# An antibody Fv against the sheet face of a thioesterase

The surface covered by this Fv was a stretch of β-strands and an adjoining turn, mixing hydrophobic patches with acidic side chains, on a thioesterase superfamily protein from Actinomycetaceae. All structures and outcomes here were predicted computationally, so real binding may differ.

Target sequence: MTRDVLTINDAELAARMQVTVLSASVSEVVEQIPTAGSLQPFGVLHGGANAFLVEDAASRLALLNAPEGRIAVGTELNISQLAPNLTGTATAYAKVIRAGHRSLTAHVDIVDAENELTATGRMTCVFIRQPGQ

Starting Fv: VH: QITLKESGPTLVKPTQTLTLTCTFSGFSLSDVGMVASWIRQPPGKALEWLASIWGTDLERYNPSLKSRLTVTKDTSKNQVVLTMTNMDPVDTATYYCARIRKGGFAYWGQGTLVTVSS VL: DIQMTQSPSSLSTSVGDRVTITCRASQDISNKLAWYQQKPGKAPKLLIHDASKLQSGVASRFSGSGSGTDFTFTISSLQPEDVATYFCQQLGPLEWTFGQGTKLEIK

Predicted structure:
């Protein structure tokens, strides 16, 4: 099992952001971060934290869809910030828009703890040969 | 004033597909922040969440029923549509549309009873 | 799957009595719990959200408490119009599930 999207490394960015993967499949990844530790000075979740969630959730989804012997690397990320998050969590819902042999495009929606939509984004990953094989 | 109203058939035969429509007044489905949900209640039994759709077309489904459910919206008509395939007599229930706000379903339609029988 | 277990399933008591209904989640749901009142033939009415916050327009005799897995709903002094079935519901990120309900009657 060389791909385990539920594995967290303490030195990794996902560990610093305190990501919890709530659900993961080839069709969808759901993950959550606390907003504490990622706020702007006025108590609103930093927009960059939402962008991190788009990147991280989509990257996990792409890895689950990667052909044997390949990994996924992001090539494009976009995000629209829709509303402030003044609540305690941000939850990302990543789903496949298009999956092919060479790439995957994911749509990611982010909601706050009150189920209000706060950001929406898209990410494209390409599949490359795993280094050192 | 926000109102929700369910419409659709009240009698469906086993194996048929149910299509229900929820029509909204007092707010627009074009609002990206909107959330609409479908919930059912068999006679004398607990409520069961079926599906939800957000303004970005984020869709969530009850995992036990996901293969049978589709939720969509038509912003020009201010409507949300539920489709449920392969209906069975155990699916006889009152079907509600509802809207979640601030951690709870604060807005409900009146509900429509759907009976599944031959 | 997060199961919500309510207790008791039914309750008969007198006007003016204190009513307590409990709800237990099969796993930690933080404070993401709502309480509803439902009268026969009617849609549910939201009373409490986020475990303890009273919905606007709801009488102050209704209250809720708890977090994690154990939650309590209280009517401080039962009124005749409170005859109904009461439901809890969890609102987590994956799915939303309701308790089986507590039927409340007056002796």
């Amino acid at each position: 099992m060389t791909r385990d999207v539920l594995t967290i490394n303490d030195a990794e960015l996902a560990a610093r952001m305190q990501v919890t993967v709530l659900s993961a499949s080839v069709s969808e990844v759901v993950e959550q971060i606390p907003t504490a530790g990622s706020l702007q000075p006025f108590g609103v979740l930093h927009g960059g934290a939402n962008a991190f969630l788009v990147e991280d959730a989509a990257s996990r989804l792409a890895l689950l869809n990667a052909p044997e012997g390949r990994i996924a690397v992001g090539t494009e990320l976009n995000i629209s910030q829709l509303a402030p998050n003044l609540t305690g969590t941000a939850t990302a819902y990543a789903k496949v828009i298009r999956a092919g042999h060479r790439s995957l495009t994911a749509h990611v929606d982010i909601v706050d703890a009150e189920n209000e939509l706060t950001a929406t984004g898209r990410m494209t990953c390409v599949f490359i040969r795993q280094p050192g094989q | 004033q926000i109102t929700l109203k369910e419409s659709g058939p009240t009698l469906v035969k086993p194996t048929q597909t149910l299509t229900l429509t929820c029509t909204f007044s007092g707010f627009s489905l074009s609002d990206v922040g909107m959330v609409a949900s479908w919930i059912r209640q068999p006679p004398g039994k607990a409520l069961e969440w079926l599906a939800s759709i957000w303004g970005t077309d984020l869709e969530r489904y009850n995992p036990s029923l996901k293969s049978r459910l589709t939720v969509t919206k038509d912003t020009s008509k201010n409507q949300v549509v539920l489709t449920m395939t392969n209906m069975d007599p155990v699916d006889t229930a009152t079907y509600y549309c509802a809207r979640i706000r601030k951690g709870g379903f604060a807005y409900w339609g009146q509900g429509t009873l759907v009976t599944v029988s031959s | 799957d997060i199961q919500m277990t309510q207790s008791p399933s039914s309750l008969s008591t007198s006007v003016g009595d204190r009513v307590t209904i409990t709800c237990r989640a099969s796993q930690d749901i933080s404070n993401k719990l709502a309480w509803y009142q439902q009268k026969p033939g009617k849609a549910p009415k939201l009373l409490i959200h986020d475990a303890s916050k009273l919905q606007s327009g709801v009488a102050s005799r209704f209250s809720g408490s708890g977090s994690g897995t154990d939650f309590t709903f209280t009517i401080s002094s039962l009124q005749p119009e409170d005859v109904a079935t009461y439901f809890c519901q969890q609102l987590g990120p994956l799915e939303w599930t309701f308790g089986q309900g507590t039927k409340l009657e007056i002796k």

Numbering is sequential along each chain. Antibody residues are labelled VH or VL, and all others belong to the target. Each variant was built on and compared with the baseline, the best design up to that point.

## CDR-H2 on the strands

The predicted binding outcome for VH Thr56Val, VH Leu58Asn and VH Arg60Ile together was a large loss. Originally, VH Thr56 hydrogen-bonded to Asp109, VH Leu58 lay against Tyr93 and Asp109, and VH Arg60 formed a salt bridge with Glu28. The variant could not be placed reliably. Losing the hydroxyl, the hydrophobic packing or the charge could each have contributed.

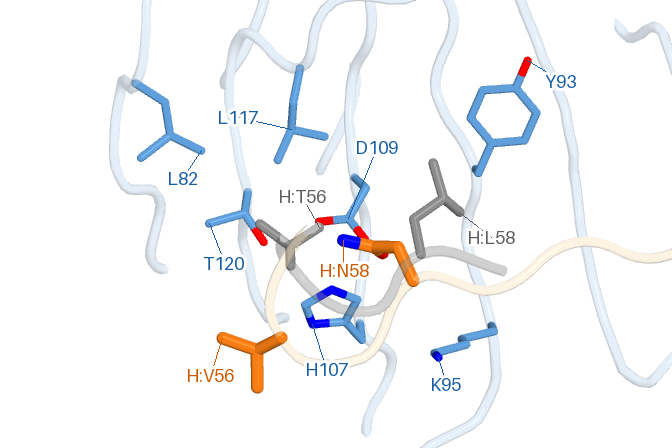
VH Thr56Val and VH Leu58Asn overlaid on the baseline pose, with old side chains gray, new ones orange, and target residues including Tyr93, Asp109 and Leu117 blue. Each close-up shows one of several predicted models, with close polar atoms joined by dashes; the text counts only contacts that most of the models share.

## The CDR3 loops around the turn

With VL Leu91Tyr, modelled binding came out stronger, and this became the baseline. Leucine had grazed Asn115, and tyrosine only brushed Ala113 and Asn115. Elsewhere, backbone hydrogen bonds appeared from VH Asp57 to Lys95, VH Lys102 to Glu116 and VH Gly103 to Glu114, while VL Leu94 lost contact with Ser23. The benefit may therefore have come indirectly, from how the Fv sat.

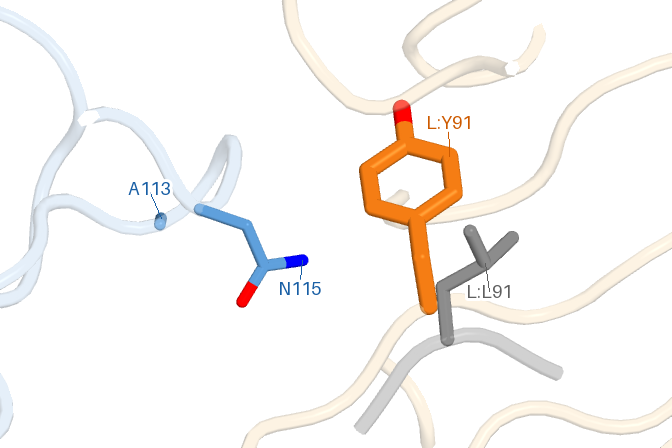
VL Leu91Tyr beside target Ala113 and Asn115.

Combining VH Arg60His, VH Arg101His and VL Tyr91Val seemed to leave predicted affinity far lower. No dependable complex emerged. Of the replaced residues, VH Arg60 had the clearest contacts, with Glu28 and Tyr93. Histidine, shorter and mostly neutral, would probably not sustain that salt bridge, though its effect was not isolated.

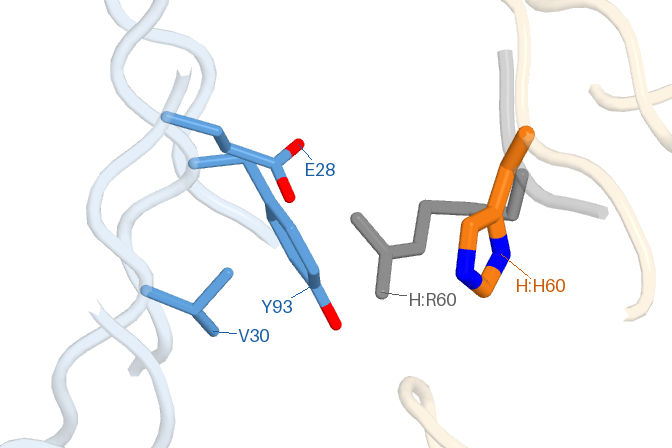
VH Arg60His overlaid on the baseline pose near target Glu28, Val30 and Tyr93.

For VH Arg101Lys, the computed binding outcome was a wash. The arginine had paired with Glu116 in the starting design but hardly reached it in this baseline. Lysine kept both the charge and that marginal contact.

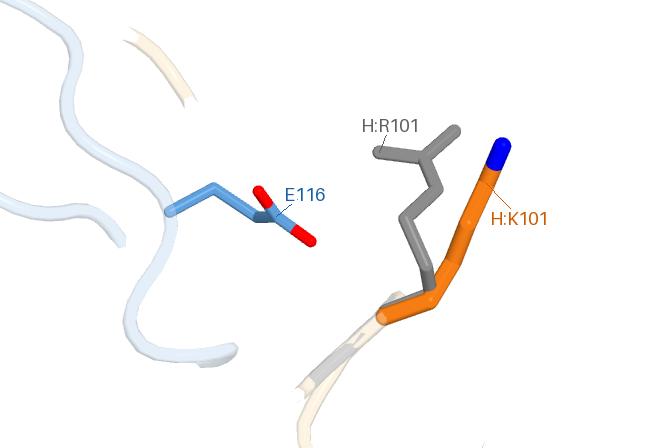
VH Arg101Lys beside target Glu116.

With VH Met34Val, VL Gly92Tyr and VL Leu94Gly, predicted binding came out much weaker. VH position 34 had no consistent contact either way. VL Tyr92 gained a hydrogen bond to Gln32 and VH Trp54 met Val111, but glycine gave up the packing of VL Leu94 against Leu22 and Val30. VH Gly103 and VL Asp50 also lost contacts with Glu114. Uncovering the hydrophobic patch was one plausible cause.

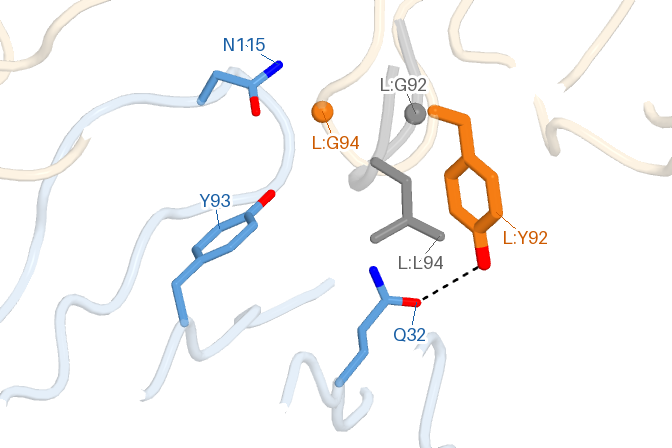
VL Leu94Gly and VL Gly92Tyr near target Gln32, Tyr93 and Asn115, with the baseline overlaid on the new pose.

VH Lys102His appeared to leave modelled affinity about where it was. The backbone hydrogen bond to Glu116, which needs no particular side chain, survived. Histidine added a hydrogen bond to Glu114 without evident benefit.

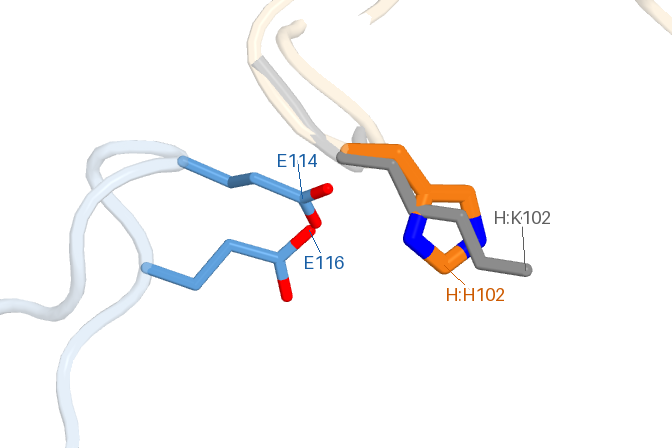
VH Lys102His beside target Glu114 and Glu116.

## CDR-H2 beside Tyr93

The predicted result of VH Leu58Ile was a large loss of binding. Leucine had rested on Tyr93 and Asp109, whereas the variant found no reliable orientation. Isoleucine is similarly hydrophobic but branches closer to the backbone, which suggested that shape mattered here.

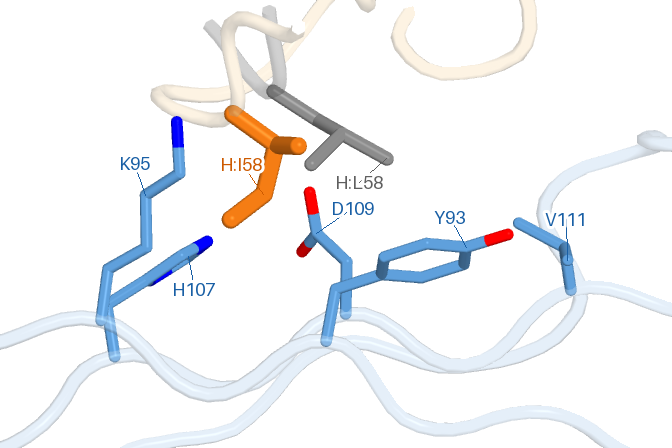
VH Leu58Ile among target Tyr93, Lys95, His107, Asp109 and Val111.

## CDR-L1 beside Ala113

With VL Lys32Ser, computed binding came out far weaker. Lysine had packed against Ala113, which serine scarcely reached. The long aliphatic part of lysine probably supplied useful contact surface.

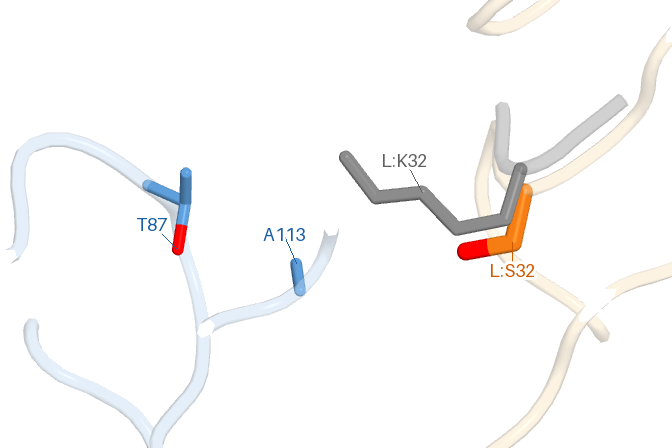
VL Lys32Ser near target Thr87 and Ala113.

VL Lys32Arg seemed to raise predicted affinity, and it was carried forward. Arginine kept the packing on Ala113 and hydrogen-bonded to its backbone, while VH Lys102 settled against Glu114. Taken with the serine result, this suggested a need for reach, with the guanidinium group offering extra hydrogen-bond donors.

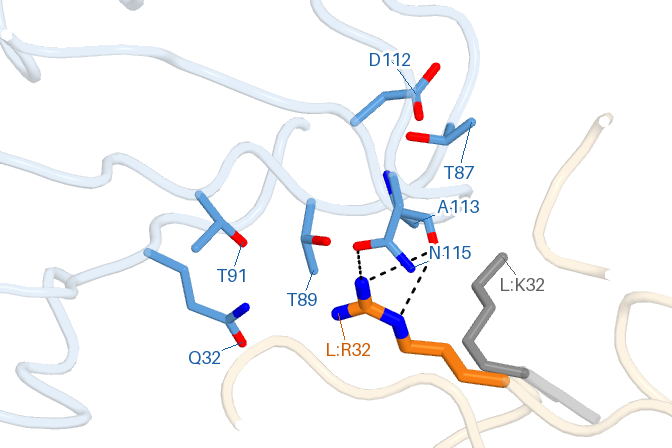
VL Lys32Arg near target residues including Asp112, Ala113 and Asn115.

## The VH loops and CDR-L3 across the sheet

For VH Val32Leu, VH Thr56Ser and VH Ile100Asn, the modelled binding outcome was a gain, and all three joined the baseline. The longer VH Leu32 packed against Leu82, which valine had only grazed. VH Ser56 kept the hydrogen bond to Asp109 but shed contacts with Leu117 and Thr120. VH Asn100 lacked even isoleucine's faint contact with Glu114. No single mutation could be credited.

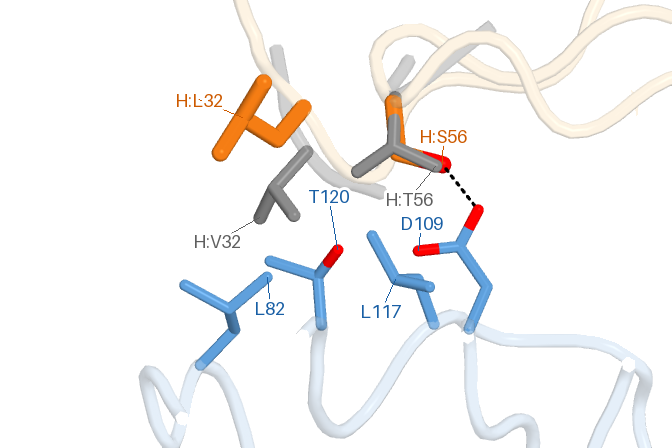
VH Thr56Ser and VH Val32Leu near target Leu82, Asp109, Leu117 and Thr120.

With VH Leu58Tyr, VH Arg60His and VL Pro93Ala, expected binding came out much weaker. There was no trustworthy pose to inspect. VL Pro93 had covered Leu22 and made a backbone hydrogen bond to Tyr93, so alanine may have loosened that loop. A bulky ring at VH position 58 or loss of the Glu28 salt bridge could equally have been responsible.

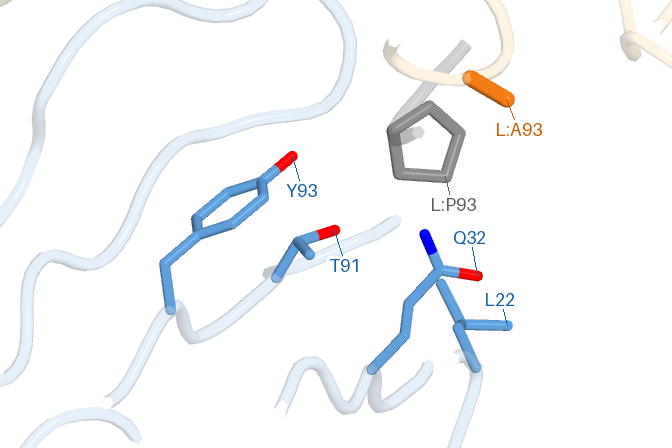
VL Pro93Ala overlaid on the baseline pose near target Leu22, Gln32, Thr91 and Tyr93.

VH Arg101His alone appeared to leave computed affinity essentially unchanged. Both side chains merely skimmed Glu116. This hinted that the earlier triple containing it had suffered from VH Arg60His, VL Tyr91Val or the combination.

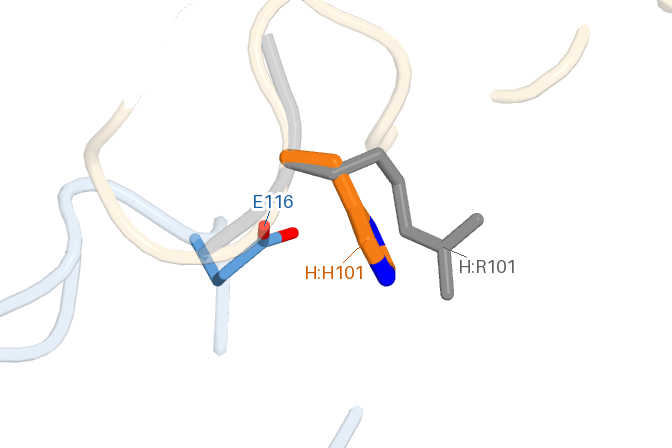
VH Arg101His beside target Glu116.

The predicted binding outcome for VL Leu94Phe was a heavy loss. Leucine had fitted against Leu22 and Val30, but the variant could not be positioned with confidence. The rigid aromatic ring was perhaps too large for this patch.

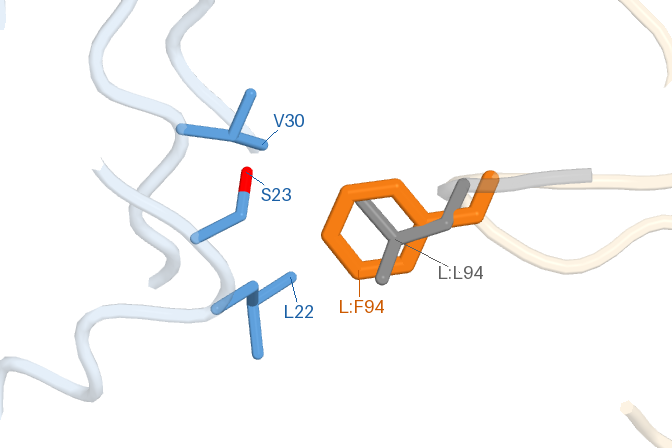
VL Leu94Phe near target Leu22, Ser23 and Val30.

With VL Tyr91Asn, modelled binding came out about equal to the baseline. By now VL Tyr91 made a backbone hydrogen bond to Asn115, and asparagine kept it. VL Arg32 bonded to Asn115 and recovered its Ala113 hydrogen bond, absent from this baseline, while VH Lys102 lost its packing on Glu114. The aromatic ring itself thus seemed dispensable.

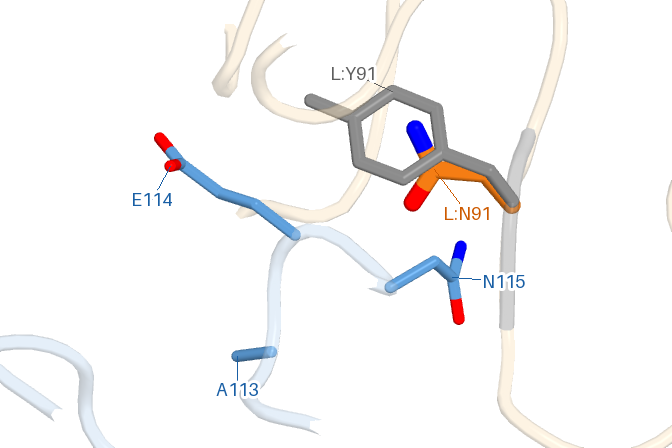
VL Tyr91Asn beside target Ala113, Glu114 and Asn115.

## CDR-H2 and CDR-H1 near Leu117

The reversion VH Ser56Thr seemed to leave predicted affinity about where it stood. Either hydroxyl bonded to Asp109. Threonine added packing on Asp109 and Leu117, while VH Leu32 lost its packing on Leu82. Serine alone was therefore unlikely to explain the earlier gain.

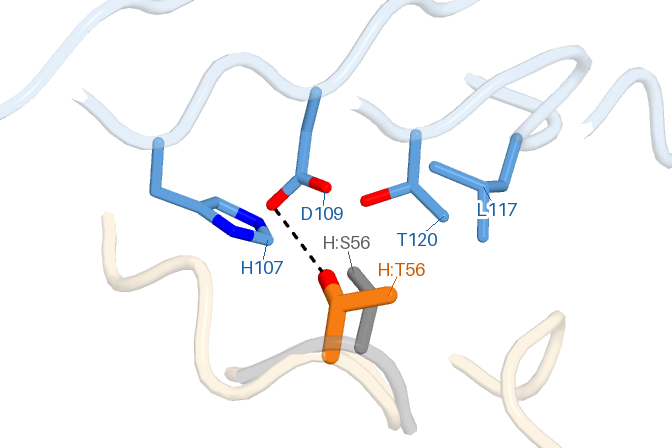
VH Ser56Thr near target His107, Asp109, Leu117 and Thr120.

For VH Gly33Arg, the computed binding outcome was a wash. Glycine had lightly touched Glu116 and Leu117. Arginine packed against Leu82 and Ala83, formed a salt bridge with Glu116 and hydrogen-bonded to the Leu117 backbone. These contacts did not explain the lack of improvement.

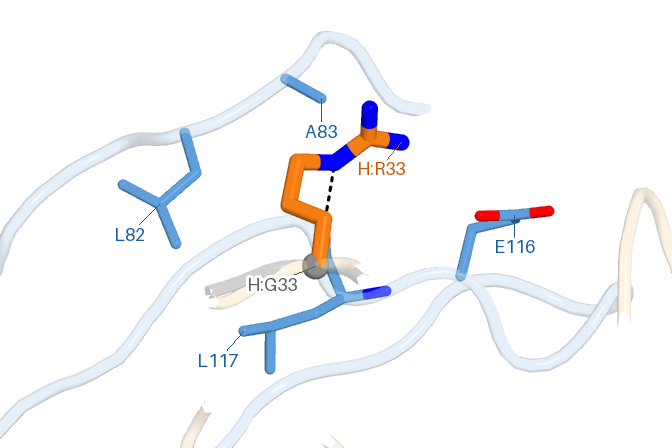
VH Gly33Arg near target Leu82, Ala83, Glu116 and Leu117.

## The whole interface

The best design carried VH Val32Leu, VH Thr56Ser, VH Ile100Asn, VL Lys32Arg and VL Leu91Tyr. It was predicted to bind far better than the start, with a confidently modelled interface.

Final Fv: VH: QITLKESGPTLVKPTQTLTLTCTFSGFSLSDLGMVASWIRQPPGKALEWLASIWGSDLERYNPSLKSRLTVTKDTSKNQVVLTMTNMDPVDTATYYCARNRKGGFAYWGQGTLVTVSS VL: DIQMTQSPSSLSTSVGDRVTITCRASQDISNRLAWYQQKPGKAPKLLIHDASKLQSGVASRFSGSGSGTDFTFTISSLQPEDVATYFCQQYGPLEWTFGQGTKLEIK

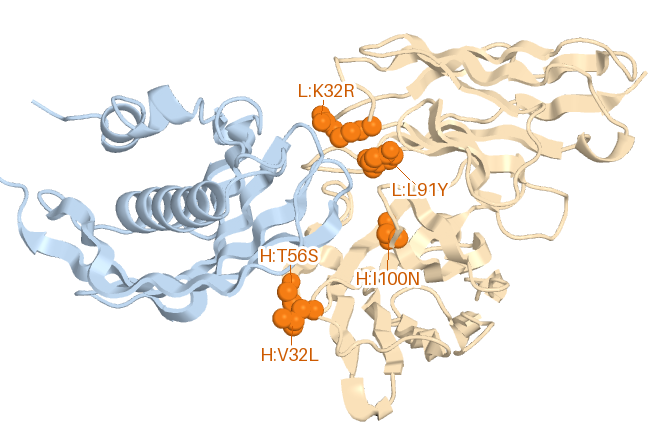
The final complex, with the target pale blue, the Fv pale orange and side chains changed from the start as orange spheres.

On the strands, the predictions favored closely fitting aliphatic side chains: VH Leu58 against Tyr93, and VL Leu94 against Leu22 and Val30. Every baseline also kept a hydroxyl at VH position 56 for Asp109, VH Arg60 opposite Glu28, and VL Pro93 on Leu22, although those features were only removed in combinations.

Around the turn, they favored a long side chain at VL position 32, preferably arginine, tyrosine or asparagine at VL position 91, and CDR-H3 backbone hydrogen bonds to Glu114 and Glu116. VH Trp54 and VL Trp96 contacted Asn115 but were never varied, while VH positions 33, 101 and 102 tolerated the substitutions tried.

The clearest things to avoid were β-branching at VH position 58, aromatic bulk at VL position 94 and a short side chain at VL position 32.